# Tuning a nanobody against a Roadblock/LC7 domain protein

The target is a putative Roadblock/LC7 domain-containing protein from Plasmodiidae. Its binding site spans a helix, neighboring strands and nearby loops.

Target sequence: MAGSSSEISESLNGWMNNNSSIVSYVLINADGIPLKYNEDVTYEHAVKQASLFSDLLTKTKKCVKELLPQENEFISNLRIRTKKETEYILCNHGDYSLITHQNCKDMQHKKKKIKT

Starting nanobody: EVQLVESGGGVVQPGGSLRLSCAASGFTAGHDPMYWYRQAAGIERELIASIFLDVLIHYVDSVKGRFTISRDNSENTMYLQMNSLRAEDTGLYYCAKGNDISFFPQPSAEEIDYWGQGTLVTVSS

Backbone model:
Amino acid sequence: MAGSSSEISESLNGWMNNNSSIVSYVLINADGIPLKYNEDVTYEHAVKQASLFSDLLTKTKKCVKELLPQENEFISNLRIRTKKETEYILCNHGDYSLITHQNCKDMQHKKKKIKT
Amino acid sequence: EVQLVESGGGVVQPGGSLRLSCAASGFTAGHDPMYWYRQAAGIERELIASIFLDVLIHYVDSVKGRFTISRDNSENTMYLQMNSLRAEDTGLYYCAKGNDISFFPQPSAEEIDYWGQGTLVTVSS
Repeated sequence: MAGSSSEISESLNGWMNNNSSIVSYVLINADGIPLKYNEDVTYEHAVKQASLFSDLLTKTKKCVKELLPQENEFISNLRIRTKKETEYILCNHGDYSLITHQNCKDMQHKKKKIKT
Repeated sequence: EVQLVESGGGVVQPGGSLRLSCAASGFTAGHDPMYWYRQAAGIERELIASIFLDVLIHYVDSVKGRFTISRDNSENTMYLQMNSLRAEDTGLYYCAKGNDISFFPQPSAEEIDYWGQGTLVTVSS
């Protein structure tokens, strides 16, 4: 059962607890309205991220559609990595987008795990 | 310790249905992106469905409209409802867990942190 607002908040907070590299998140709907964001993020900052990344996602989808016309399914993951070893990740699917700001230093070792 | 245990596989005729379950332990399934993969004989594992936050849900084209991914957080369990099964759906079905949202919704197998053991689905007359 896809959730109530409180279940989504609980899941987002649990996800952040399990992933110390995550600095902040903003969940937005199809209209670009921020629905959830961590308490360290002000409403103004959430709205700014939502507006900028919604516009970027729209333009990116149009670009990919022109470059890859048989790919009408899915362009939903944008990664923007800065020179300061942080990144923004946009995940879009259906009516929702999740904007994640994270420290990519901590991510290296998880990808390279050879022994378990 | 993180563990993922699949169940619900079996033999079914074309057009039939199966419901797969993935019981999670050692973590809260609702807090991480989770995935279903499948592997037919002689082929690499392929992603078929992804779920995060119960609202970020992805299916590959070959299963869209026939398969439904879901979670029950009270049972710490992810499900895959498979309808209108075809012979090409035959294979081992794996549930998988990742932490890195940068690969959602379509991580490669190398970007998955934990795998289940698999449950066999055979679609044959």

The target's helix presents Ser11, Gly14 and Trp15, while its strands offer Ile89, Cys91, His93, Tyr96 and Leu98. Both chains are numbered sequentially, without an antibody scheme.

Every structure and binding outcome here is computed rather than measured. Each step mutates the parent sequence, the best nanobody so far, and is compared with it.

## I101M+F103S

In CDR3, Ile101 rests against the target's Trp15, Cys91 and Thr100, while Phe103 grazes target Asn77 and Arg79. Is predicted binding enhanced by I101M+F103S?

No, it is diminished. The variant has no reliable modelled position on the target. Flexible methionine may fit the hydrophobic patch less snugly than branched isoleucine, or the lost ring may support the loop.

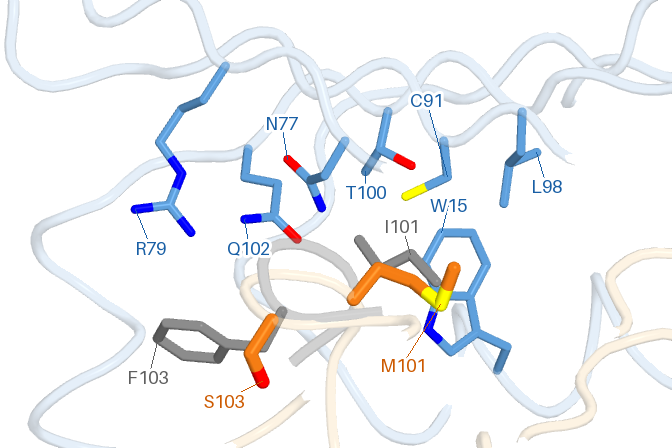
I101M+F103S near target Trp15, Asn77, Arg79 and Cys91, with old side chains gray, new ones orange and target residues blue. Dashes in these pictures mark polar contacts in a single prediction; only those that persist from model to model count as bonds in the text.

## D54G+H58Y

In CDR2, Asp54 contacts target Ala2, and His58 lies against target His93. Is D54G+H58Y expected to be affinity-enhancing or affinity-reducing?

It is expected to be enhancing, and both mutations enter the parent sequence. Gly54 makes no lasting contact, Tyr58 only brushes target His93, and binder Ile57 loses its backbone hydrogen bond there. Binder Pro105 now meets that histidine, so a looser CDR2 may let CDR3 settle closer.

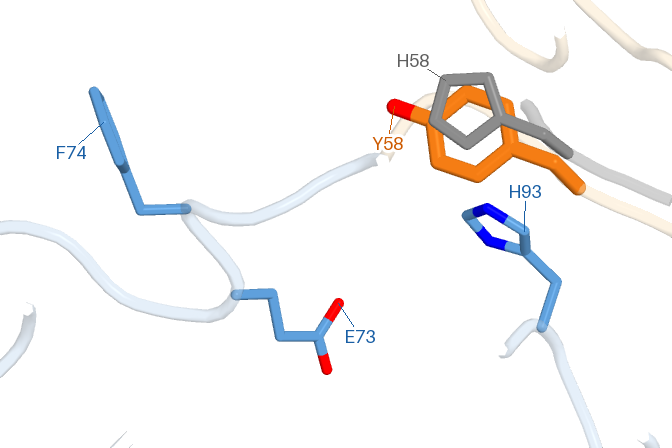
H58Y beside target Glu73, Phe74 and His93.

## Y58H+F103S

Tyr58 skims target His93, and Phe103 now has no consistent partner. Is Y58H+F103S expected to increase affinity?

No; a decrease is expected. His58 and the Ile57 backbone regain target His93, but Pro105 leaves it, and binder Ser102 loses a backbone hydrogen bond to target Arg79. Ser103 just reaches target Asn77. Both variants containing F103S fall behind, hinting that the ring shapes CDR3.

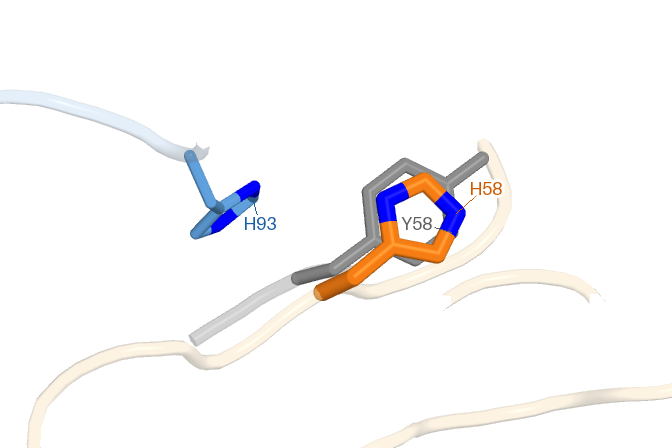
Y58H beside target His93.

## G30T+P105A

Gly30 in CDR1 makes a backbone hydrogen bond to target Ser11, and Pro105 sits against target Ser76 and His93. Would G30T+P105A be worth keeping?

No, predicted binding declines sharply. The nanobody shifts, Thr30 holds no contact, and Ala105 keeps only target His93. Binder Arg71 also loses its bond to target Ser11, and binder Phe52 leaves target Leu98. Glycine's freedom or proline's rigidity may be needed to position these loops.

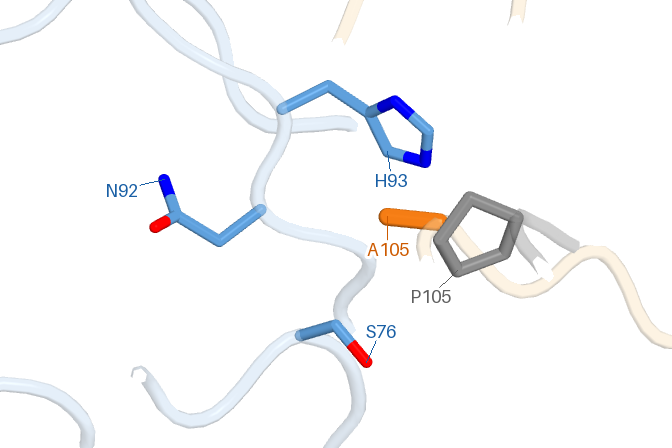
P105A near target Ser76, Asn92 and His93.

## G30Y+N99Q

Gly30 bonds to target Ser11, while Asn99 in CDR3 lightly touches target Asn19. Is modelled binding enhanced by G30Y+N99Q?

No, it is diminished. Tyr30 keeps the backbone bond and adds a hydrogen bond to target Glu10, while Gln99 makes only glancing contacts. However, binder Ser102 loses its bond to target Arg79, and Pro105 leaves target His93. These CDR3 losses may outweigh the gains.

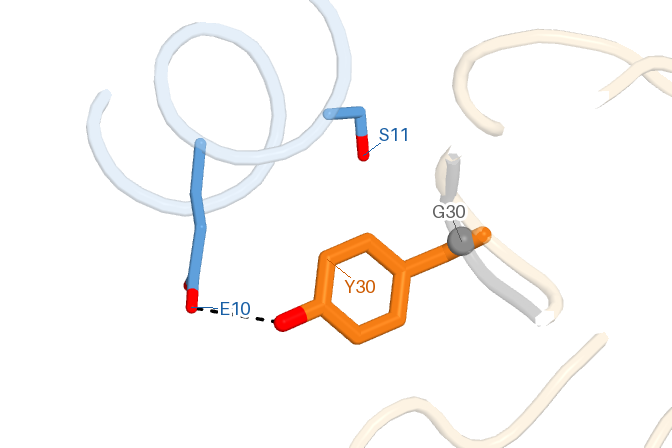
G30Y beside target Glu10 and Ser11.

## H31Y+I57T

His31 in CDR1 covers target Gly14, and Ile57 grazes target His93 and Gly94. Should we expect H31Y+I57T to enhance or reduce affinity?

It is expected to reduce it. Tyr31 spreads over target Ser11, Gly14 and Trp15, and Thr57 makes a backbone hydrogen bond to target His93. The nanobody moves, gaining a salt bridge from its Asp100 to target Arg79 but losing Gly30's bond to the helix. Tyrosine may be too bulky for this shallow spot.

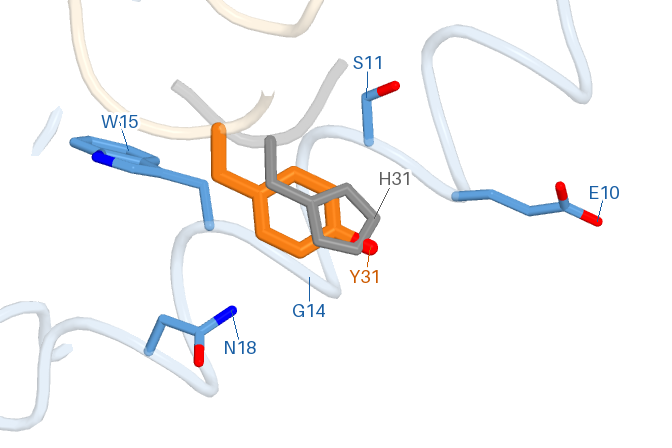
H31Y near target Ser11, Gly14 and Trp15.

## H31Y+L56F

His31 lies over target Gly14, and Leu56 in CDR2 meets target Tyr96 and Leu98. Is H31Y+L56F expected to increase affinity?

No; a decrease is expected. Both rings touch more of the target, with Phe56 reaching target Leu27, Cys91 and His93, among others. Yet the backbone bonds from Gly30 to target Ser11 and from Ser102 to target Asn77 disappear. Both Tyr31 variants lose the Gly30 bond, suggesting that this ring displaces CDR1.

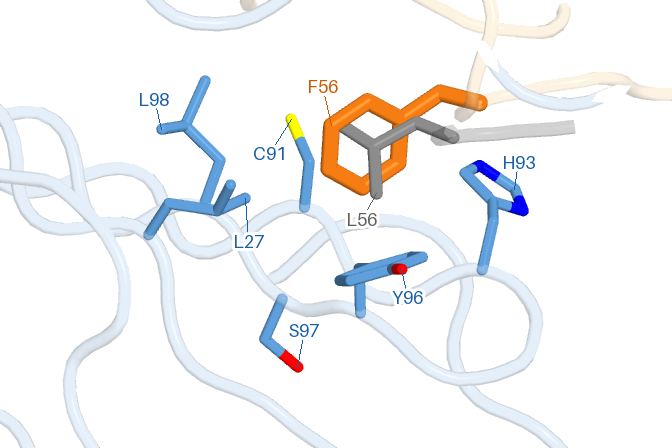
L56F among target Leu27, Cys91, His93, Tyr96 and Leu98.

## I57H+P105L

Ile57 brushes target His93 and Gly94, while Pro105 leans on target Ser76 and His93. If I57H+P105L were adopted, would it help binding?

No, predicted binding falls steeply, and no dependable docking emerges. Both replacements of Pro105 accompany large losses, which suggests a need for its compact, rigid ring, although neither is tested alone.

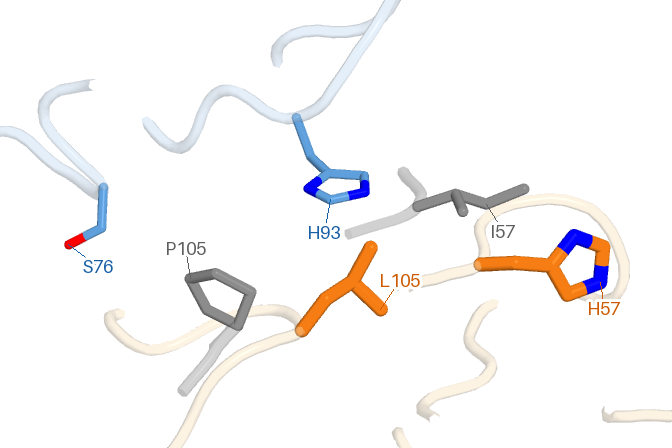
I57H+P105L near target Ser76 and His93.

## L53Q+L56N

In CDR2, Leu53 nestles against target Ser11, Leu12 and Leu98, and Leu56 against target Tyr96 and Leu98. Does L53Q+L56N enhance predicted binding?

No, it is greatly diminished, and the nanobody's placement becomes uncertain. Amides pay a price for leaving water, and this largely hydrophobic patch probably offers too few hydrogen bonds in return.

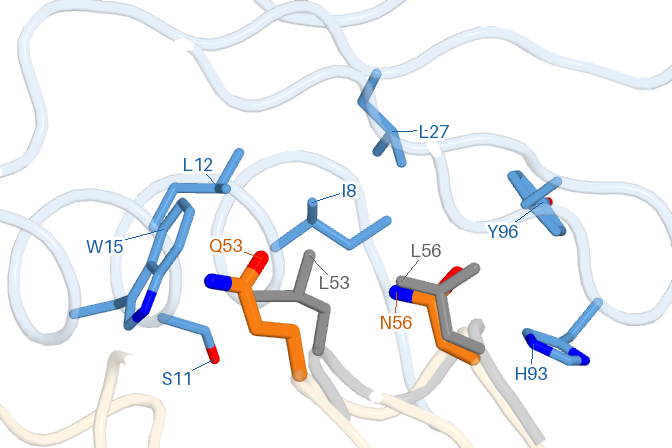
L53Q+L56N laid onto the parent's pose, near target Leu12, Trp15 and Tyr96.

## H31N+I101F

His31 contacts target Gly14, and Ile101 contacts target Trp15 and Cys91. Is H31N+I101F expected to be affinity-enhancing or affinity-reducing?

It is expected to be strongly reducing, with no trustworthy complex to inspect. Phenylalanine keeps position 101 hydrophobic but may not fit the space, and the smaller asparagine may cover the helix less well.

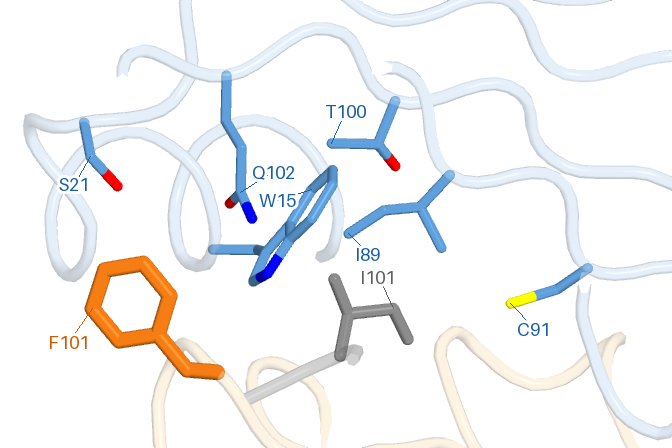
I101F laid onto the parent's pose, near target Trp15, Ile89, Cys91 and Thr100.

## V55I+I57S

Val55 in CDR2 rests on target Tyr96, while Ile57 skims target His93 and Gly94. Is V55I+I57S expected to raise affinity?

No; a decrease is expected. Ile55 adds contacts with target Ile8 and Leu27, and Ser57 still grazes target His93. These contacts do not explain the decline.

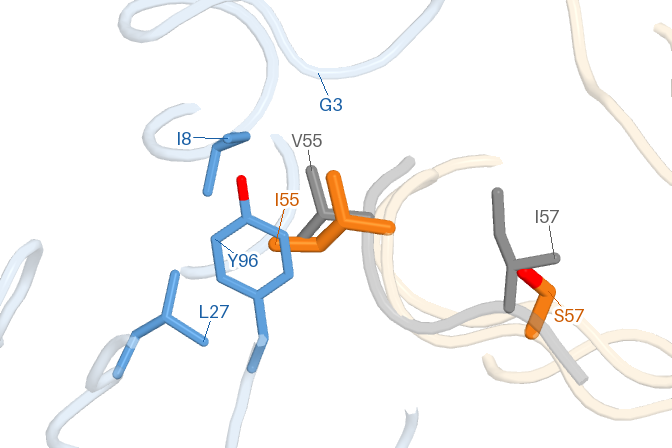
V55I+I57S with target Ile8, Leu27 and Tyr96.

## D32Y+I101Q

Asp32 in CDR1 just reaches target Asn18, and Ile101 sits on target Trp15 and Cys91. Would D32Y+I101Q be worth keeping?

No, modelled binding declines. In a shifted complex, Tyr32 presses on target Asn18, while Gln101 contacts target Met107 and makes a backbone bond to target Arg79. Binder Ser102 loses its backbone bonds to target Asn77 and Arg79. Polar glutamine probably cannot anchor CDR3 on the hydrophobic patch.

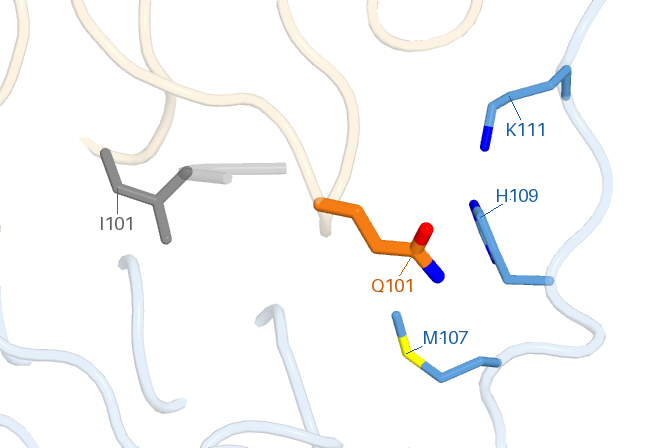
I101Q near target Met107, His109 and Lys111, with the parent laid onto the new pose.

## A29L+P33M

Neither Ala29 nor Pro33, both in CDR1, has a steady contact with the target. Is predicted binding enhanced by A29L+P33M?

Yes, it is greatly enhanced, and both mutations join the parent sequence. Leu29 still makes no lasting contact, Met33 brushes target Trp15, and binder Ile101 gains target Ile89. These modest changes hardly explain so large a gain, which may instead reflect better support for the binding loops.

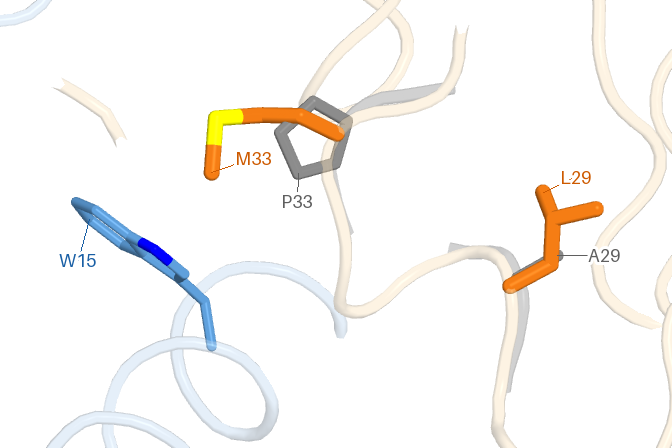
A29L+P33M with target Trp15.

## H31L+E110M

His31 covers target Gly14, while Glu110 in CDR3 has no regular partner on the target. Is H31L+E110M expected to enhance or reduce affinity?

A large reduction is expected. Leu31 touches target Ser11 and Gly14, Met110 grazes target Lys112, and binder Leu53 loses target Leu98. Leucine may seat the nanobody differently on the helix, or removing a negative charge may weaken attraction to the target's lysine-rich tail.

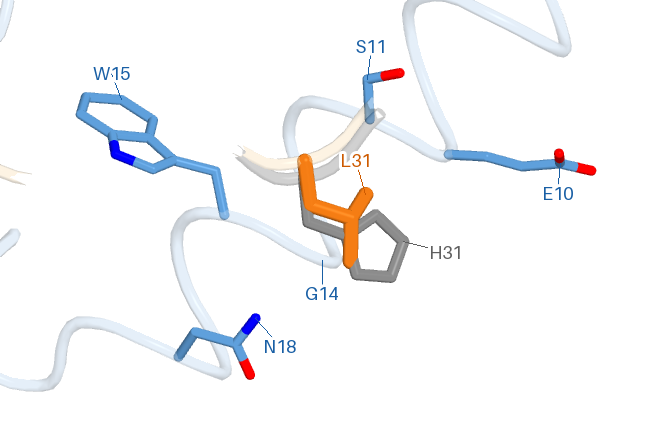
H31L near target Ser11, Gly14 and Trp15.

## L53F+I101T

Leu53 fits against target Ser11, Leu12 and Leu98, and Ile101 against target Trp15, Ile89 and Thr100. Is L53F+I101T expected to increase affinity?

No; a large decrease is expected, and no convincing bound arrangement appears. Phenylalanine may crowd the junction of helix and sheet, while threonine puts a hydroxyl on a mostly nonpolar surface.

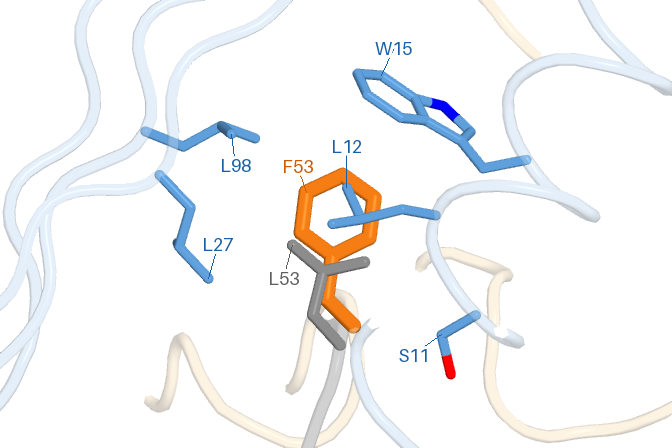
L53F laid onto the parent's pose, near target Ser11, Leu12, Trp15 and Leu98.

## M33P+Q106A

Met33 lightly touches target Trp15, and Gln106 in CDR3 skims target Ser76. If M33P+Q106A were adopted, would it be worth keeping?

No, predicted binding declines. Neither new residue holds a contact, and binder Ile101 loses target Ile89 and Thr100. The Ile89 contact arrives with Met33 and here departs with it, suggesting that methionine helps seat CDR3, though Q106A may contribute.

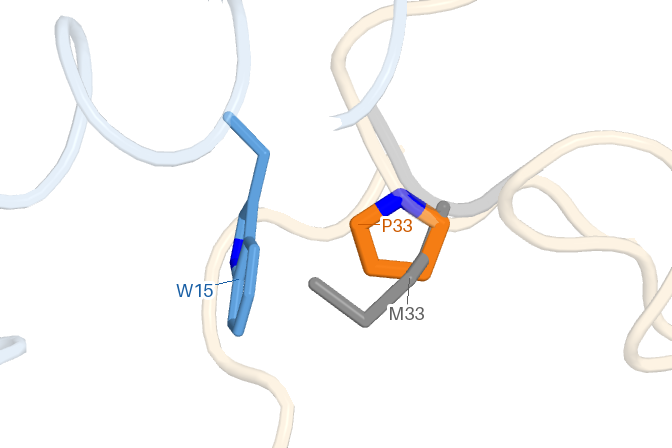
M33P beside target Trp15.

## What this target wants from a binder

The best design carries A29L+P33M+D54G+H58Y. It is predicted to bind far better than the starting nanobody, with moderate confidence in its modelled interface.

Final nanobody: EVQLVESGGGVVQPGGSLRLSCAASGFTLGHDMMYWYRQAAGIERELIASIFLGVLIYYVDSVKGRFTISRDNSENTMYLQMNSLRAEDTGLYYCAKGNDISFFPQPSAEEIDYWGQGTLVTVSS

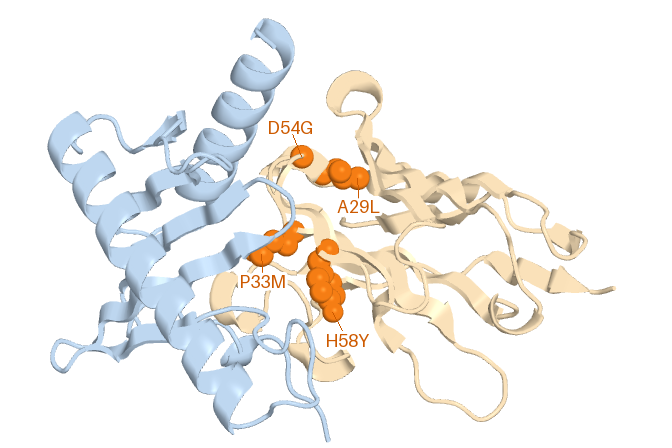
The final complex, with the target pale blue, the nanobody pale orange and side chains that differ from the start as orange spheres.

The predictions favor a hydrophobic center: the binder's aromatic Phe52 and aliphatic Leu53, Val55, Leu56 and Ile101, covering the target's Leu12, Trp15, Ile89, Tyr96 and Leu98. Around it, they favor binder Gly30 and Arg71 hydrogen-bonding to target Ser11, and His31 over target Gly14. In CDR3, they favor backbone bonds from Ser102 and Phe104 to target Asn77, with rigid Pro105 against target His93.

The predicted gains come from outside that center, with larger nonpolar residues at binder positions 29 and 33, and Gly54 paired with Tyr58. Variants that put polar groups or new aromatic rings in the center, or replace Gly30, His31, Phe103 or Pro105, are disfavored, even when they add contacts. Because every step pairs mutations, each preference for a single position remains an inference.